Side-chain swaps in a minibinder against a bacterial toxin

The chemical problem at this site is how to cover a surface that mixes greasy side chains with lysines and arginines, spread over helices, strands and loops. A binder has to bury the nonpolar parts without stranding polar groups that were content in water. The target is a toxin from candidate phyla bacteria, possibly just one domain of it, and the binder is a 79-residue helical miniprotein. The structures and binding effects below may be plausible, but all are computed and none is measured.

Target sequence: MAFSIKFNEEKNQLLKATRRVSFEDVLEALKKKNLLADIAHPSQKHPRQQLYVVRIKDYAYAVPYITDTKKQEIFLKTIYPSRILTKIYLKGGNNEKNK

Starting binder: QKLKISESDLNSLEKRIYDIIKSLSKKSKEAFLDHLHNNGAIELSELSKFGDISKKSFKIIKKNPDAYENALLKLYYEQ

Predicted starting complex, target first:
């Protein structure tokens, strides 16, 4: 059984309006093997909380998510572009001058 | 897998917001970080729950949501 991916549609519309990115873009990135990292919570106390780092249009986005293993669901919380993660996972620093 | 972000990785605006959060009272900072670690994010609409954040600081954060999220990224992974 595969995990189903869920998200809040009102948040999705807000992300489209304010960040020009959507949870559908994340799903497409996962499908196309544009997952750059899947990072655990730094503490063992929060094993269900992780962070996807995905490539969208040559930039890295952070996607905090929560896993519910009983329901076999992954809930995507938000999406934000990350200058820091782009530097770490995609390229050295040239993007920082104009942001 | 461990993510390490130093303060020198933050730009000036991200560092300003990070410093706002780090300067909260011990009790408010603990509540803020506990919420962040339990939920993976803190929405801008939830910031009023953390009563130490001044009006000026709220304005800076609300005007710069991507910088806020990158400051939270630093806070989340600094252990």

In the starting model, the binder's N-terminal segment lies against target Ile39 and Arg83 to Leu85, while its second helix meets His41, His46 and Gln49. Its fourth helix runs from target Arg19 past Tyr80 and Ser82 to Pro42. Each mutant is compared with the parent sequence, meaning the best design up to that point, and every swap is in the binder.

1. First comes p.Asn70Asp, in the fourth helix. Predicted call: it enhances binding. Asn70 hydrogen-bonds to target Ser82 and packs against Ser82 and Ile84. Aspartate keeps all of that and adds hydrogen bonds to the backbone of Arg83 and Ile84. Those residues begin a target helix, where exposed backbone NH groups tend to welcome a carboxylate, so the gain probably comes from capping that helix. Asp70 joins the parent sequence.

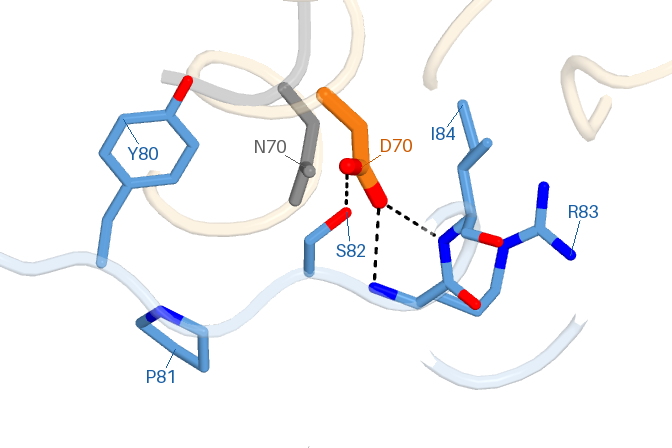
The p.Asn70Asp swap beside target Ser82, Arg83 and Ile84, with the old side chain gray, the new one orange and target residues blue. The close-ups each come from a single predicted structure, whose polar contacts are dashed; some don't hold up in repeat predictions, and the text doesn't count them.

2. The p.Leu10Lys swap seems, in the model, to hurt binding badly. Leu10 sits in a loop and only grazes target Arg83 and Ile84, yet the lysine mutant cannot be placed on the target with confidence. A positive charge near Arg83 may be unwelcome, or the leucine may support the binder's own fold. Its sparse contacts do not settle the matter, and Leu10 stays.

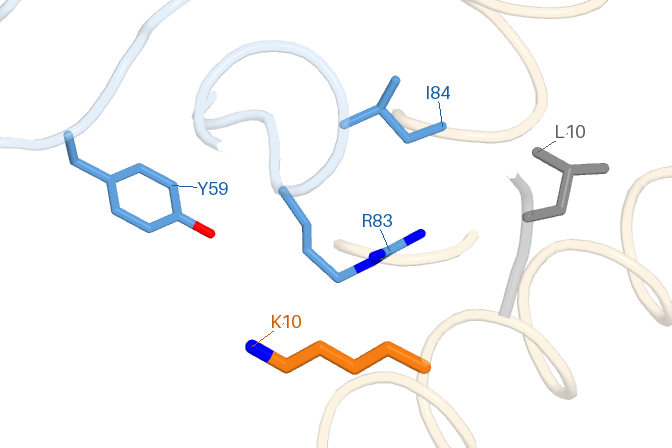
The p.Leu10Lys mutant laid onto the parent's pose, near target Tyr59, Arg83 and Ile84.

3. The sequence containing p.Glu14Lys is predicted to bind far more loosely. Glu14, in the first helix, forms a salt bridge with target Arg83, and with lysine there no reliable binding arrangement emerges. Reversing the charge presumably turns an attraction into a repulsion. The parent keeps its glutamate.

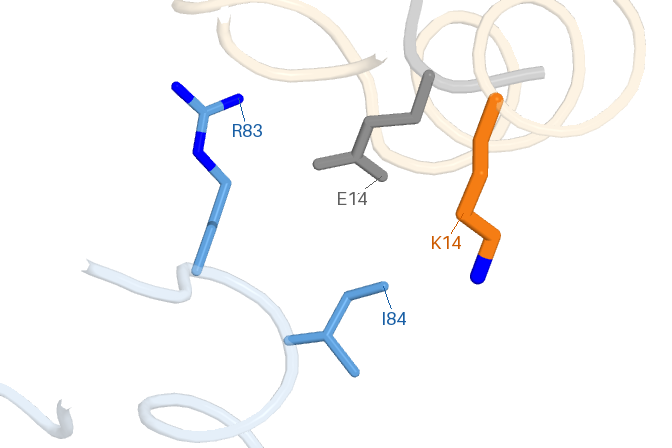
Position 14 in p.Glu14Lys, with target Arg83 and Ile84.

4. Placed in the parent sequence, p.Leu3Ile leaves computed binding about where it was. Leu3, in the N-terminal loop, rests on target Ile39 and Leu85. Isoleucine keeps Ile39 and trades Leu85 for Ile88. This looks like one greasy contact exchanged for another, on a patch that accepts either shape. Leu3 is retained.

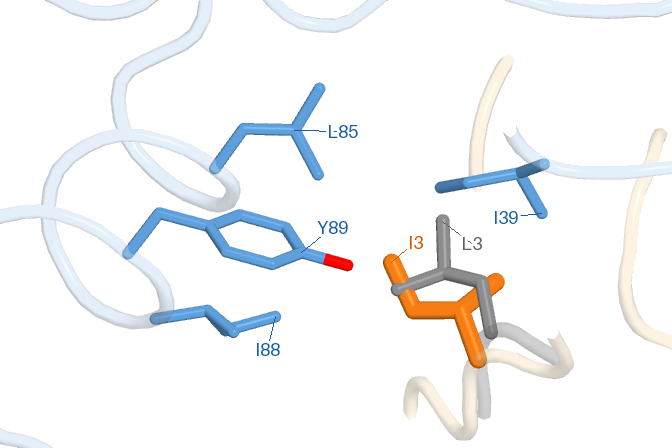
The p.Leu3Ile swap among target Ile39, Leu85, Ile88 and Tyr89.

5. For p.Glu69Asp, the predicted call is no real change in binding. Glu69, in the fourth helix, lies against target Arg19 and Tyr80 and forms a salt bridge with the arginine. The shorter aspartate still makes the bridge and still touches Tyr80, while binder Tyr76 slips off target Pro42. Either acid apparently does much the same job, and the swap is not kept.

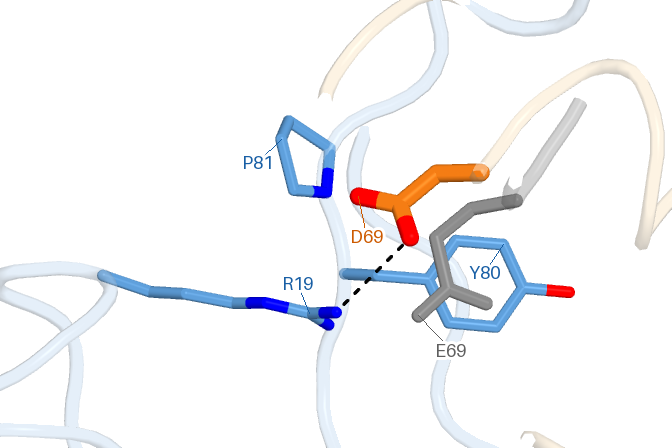
The p.Glu69Asp swap next to target Arg19, Tyr80 and Pro81.

6. According to the prediction, p.Asn11Glu hurts binding severely. Asn11 is a loop residue that leans on target Arg83, and the glutamate mutant yields no trustworthy pose. An acid beside an arginine looks attractive on paper, so the contacts do not explain this one. Perhaps the longer side chain suits the loop poorly. The parent sequence is unchanged.

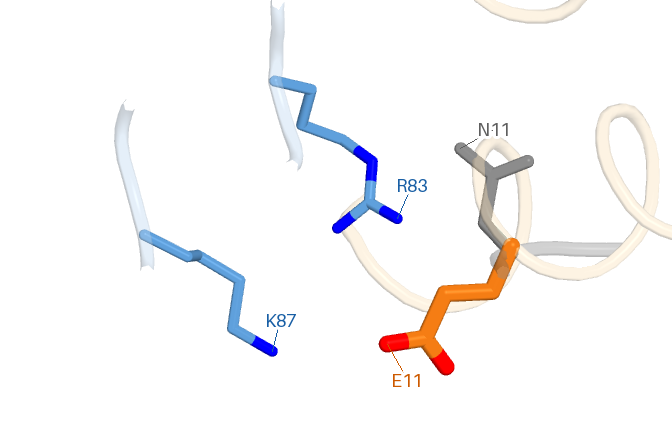
The p.Asn11Glu mutant overlaid on the parent's pose, with target Arg83 and Lys87.

7. The mutant carrying p.Asp66Asn is expected to bind about as tightly as its parent. Asp66, in the fourth helix, pairs with target Arg19 in the starting model, but in the current parent it merely brushes Pro81. Asparagine does the same, and binder His37 picks up a backbone hydrogen bond to target His41. The charge seems dispensable in this setting, though removing it earns nothing, so Asp66 remains.

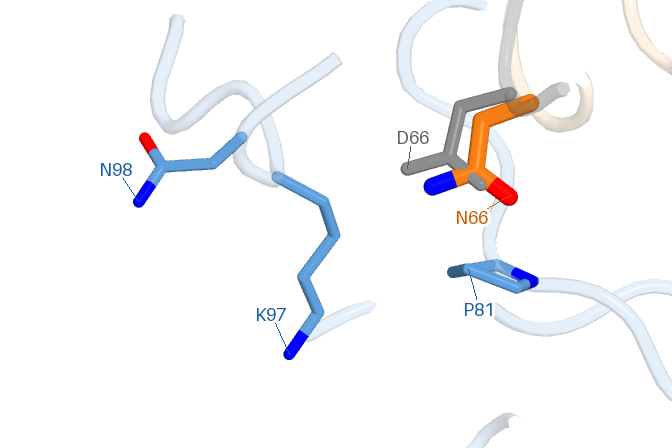
The p.Asp66Asn swap, shown with target Pro81, Lys97 and Asn98.

8. Putting p.Asn11Asp into the parent sequence leaves predicted binding essentially unmoved. Aspartate preserves the asparagine's packing against target Arg83 and adds a salt bridge to it. That bridge may only repay the cost of pulling the charges out of water. Since aspartate is tolerated and glutamate is not, length is a likelier constraint here than charge. Asn11 stays.

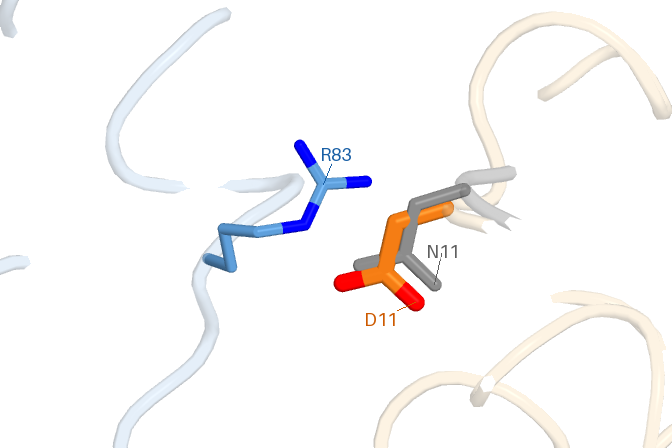
The p.Asn11Asp swap alongside target Arg83.

9. Next is p.Tyr77Trp, late in the fourth helix. Predicted call: it reduces binding. Tyr77 nestles against target Ile39, Pro42 and Leu51. Tryptophan keeps Ile39 and Pro42 but gives up Leu51 for His41, and neighboring binder Tyr76 loses its contact with Pro42. The larger ring probably cannot settle as well into this nonpolar patch. The tyrosine is kept.

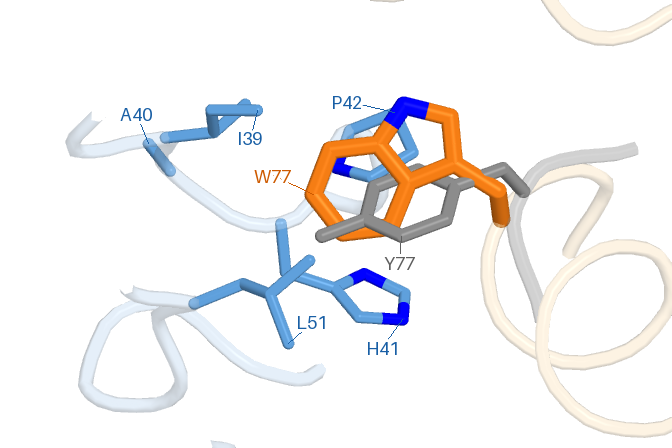
The p.Tyr77Trp swap by target Ile39, His41, Pro42 and Leu51.

10. The model suggests that p.Leu73Phe does major harm to binding. Leu73, one helical turn from Tyr77, packs against target Leu85. Phenylalanine reaches Leu51, Ala62 and Tyr80 as well, while binder Tyr76 again comes off Pro42. That loss also occurs harmlessly with p.Glu69Asp, so it is unlikely to be the whole story. My reading is that the extra contacts reflect crowding. Leu73 stays.

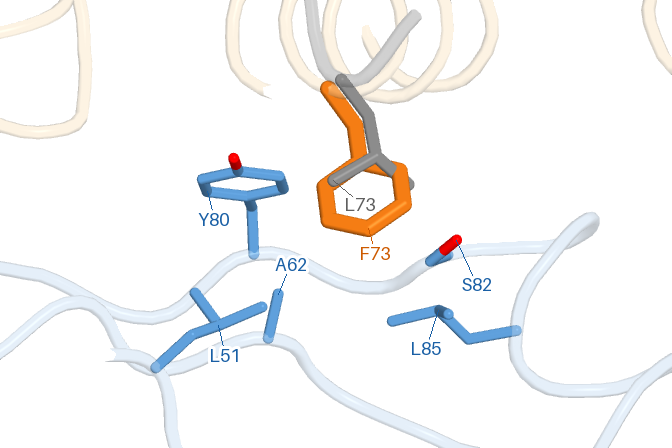
The p.Leu73Phe swap amid target Leu51, Ala62, Tyr80 and Leu85.

11. The sequence with p.Glu69Ser is predicted to bind more tightly. Serine drops the glutamate's packing and salt bridge with target Arg19 but still touches Tyr80. Binder Glu43 now pairs with Arg19 instead. Over at target His41, binder Tyr76 gains a hydrogen bond, and binder His37 exchanges its hydrogen bond for one involving backbone. Both acids at position 69 engage Arg19, so a small neutral residue may help by freeing it for another partner. Ser69 is carried forward with Asp70.

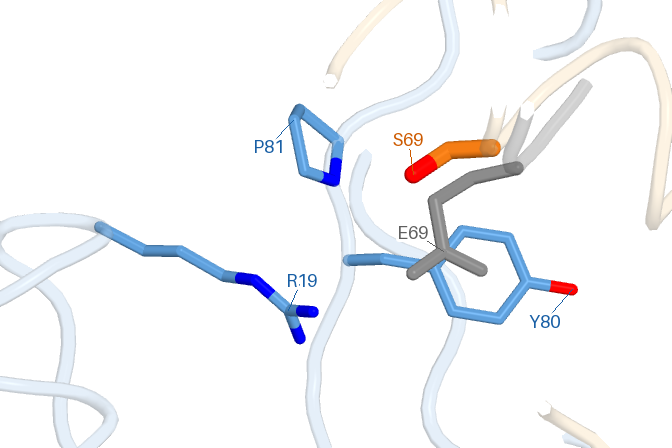
The p.Glu69Ser swap with target Arg19, Tyr80 and Pro81.

12. Introduced into this new parent sequence, p.Lys56Glu leaves modelled binding much as it was. Position 56 is in the third helix, and neither side chain makes a lasting contact with the target. Even a charge reversal appears to go unnoticed this far from the interface. The swap is dropped.

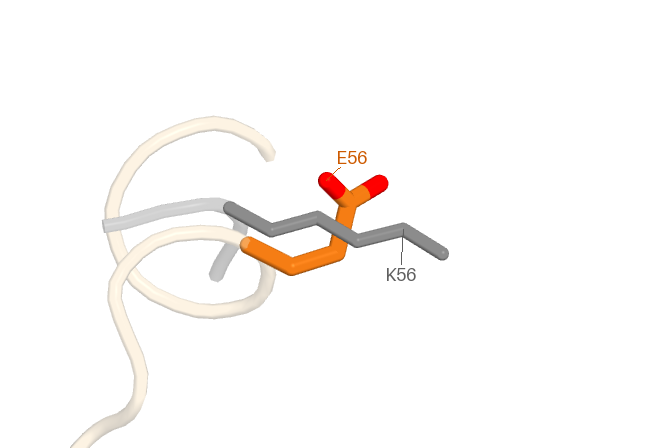
The p.Lys56Glu swap, with no target residue close enough to draw.

13. On p.Asn38Met, the predicted call is that binding hardly changes. Asn38, in the second helix, only skims target His46, Gln49 and Lys77. Methionine packs against His46 and has a backbone hydrogen bond with Gln49, while binder His37 regains its earlier hydrogen bond to His41. These additions apparently count for little, perhaps because the spot is exposed. Asn38 is retained.

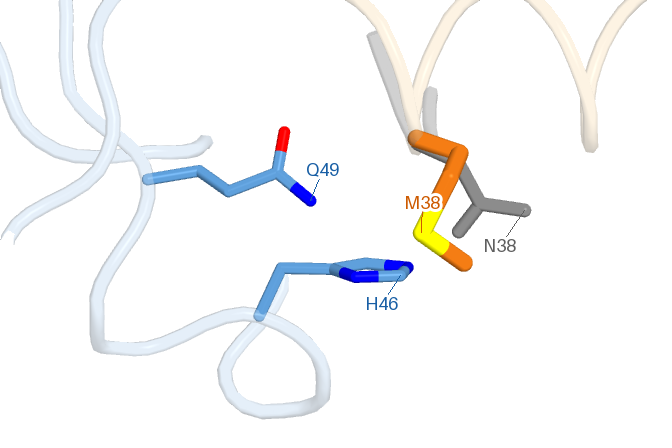
The p.Asn38Met swap near target His46 and Gln49.

14. In the calculation, p.Glu30Lys seems not to matter for binding. Although it shares the second helix with interface residues, position 30 has no persistent target partner as either glutamate or lysine. That would explain the indifference to charge. Glu30 stays.

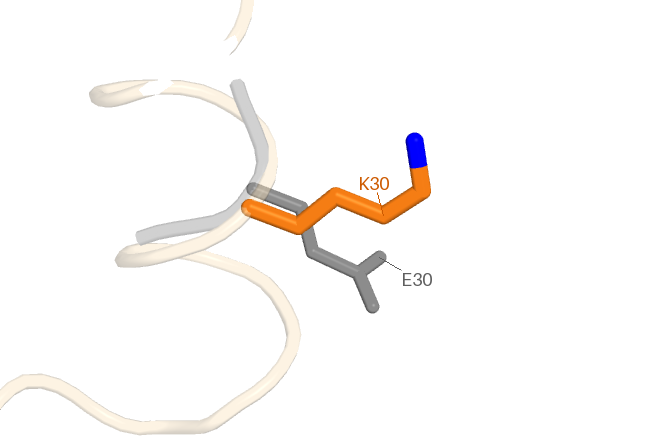
The p.Glu30Lys swap, with no target residue within drawing range.

15. The mutant containing p.Glu43Gln is computed to bind more loosely. Glu43, in a loop, forms salt bridges with target Lys11 and Arg19 and a hydrogen bond with Thr78. Glutamine is nearly the same size but manages only a hydrogen bond to Lys11. The negative charge is very likely what holds this network together, and Glu43 is kept.

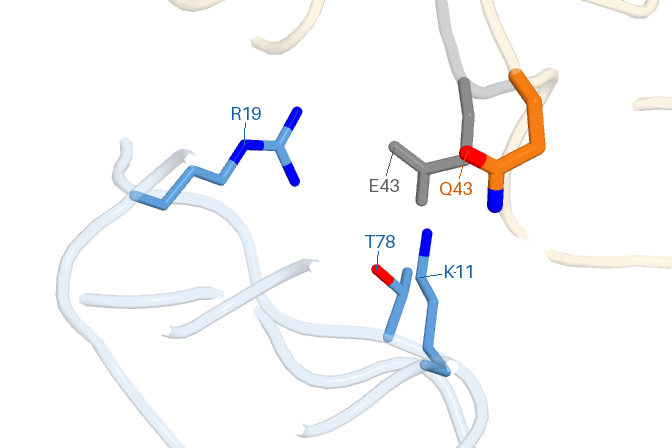
The p.Glu43Gln swap among target Lys11, Arg19 and Thr78.

16. Placed in the parent sequence, p.His37Phe shifts predicted binding favorably. His37, in the second helix, rests on target His41 and has backbone hydrogen bonds with His41 and Gln49. Phenylalanine leaves His41 and packs against Gln49, Pro64, Tyr65, Ile66 and Lys77, a largely nonpolar surface that plausibly suits a ring with no polar atoms. Other contacts move too: binder Leu3 meets target Tyr89, Leu36 meets Tyr80, and Asn38 gains a backbone hydrogen bond with Lys11, while Glu43 loses its bridge to Arg19. The benefit may therefore come partly from a reseating of the binder. Phe37 is kept.

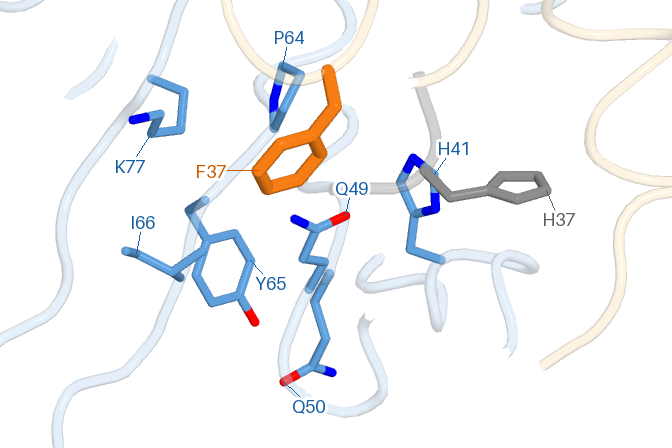
The p.His37Phe swap, with the old binder laid onto the new pose, by target His41, Gln49, Pro64, Tyr65, Ile66 and Lys77.

The best design overall is p.His37Phe/p.Glu69Ser/p.Asn70Asp. It is predicted to bind far better than the starting binder, and its interface is modelled with confidence.

Final binder: QKLKISESDLNSLEKRIYDIIKSLSKKSKEAFLDHLFNNGAIELSELSKFGDISKKSFKIIKKNPDAYSDALLKLYYEQ

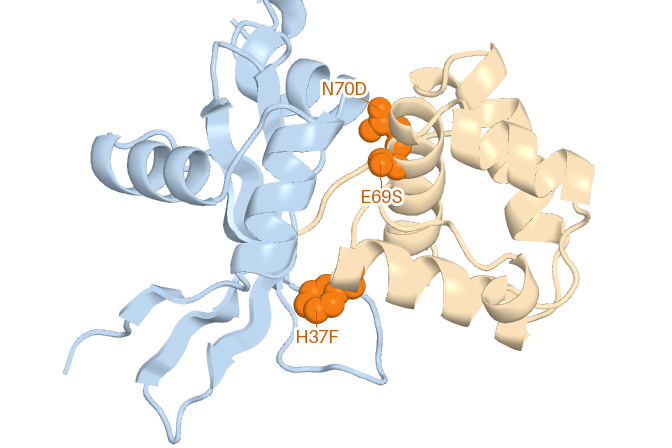
The whole final complex, with the target pale blue, the binder pale orange and the side chains that differ from the start as orange spheres.

So what does this target want? The predictions favor well-placed acids on the binder: Asp70 at the helix start after target Ser82, Glu14 against Arg83, and Glu43 against Lys11. At binder position 69 they prefer a small neutral serine to either acid, with Asp66 pairing with target Arg19 in the final model. For packing, they favor phenylalanine at binder position 37 against target Pro64 to Ile66, leucine at 73 against Leu85, tyrosine at 77 against Ile39, and leucine or isoleucine at 3. Binder Ile42 and Tyr76 also sit in the final interface, but neither is tested.

The same predictions argue against lysine at binder positions 10 and 14, glutamate at 11, a neutral amide at 43, and bulkier aromatic side chains at 73 and 77. The swaps tried at 30, 38, 56 and 66 make little difference. Here, an added contact or salt bridge does not by itself promise better predicted binding, and the side chain's fit to its spot appears to matter more.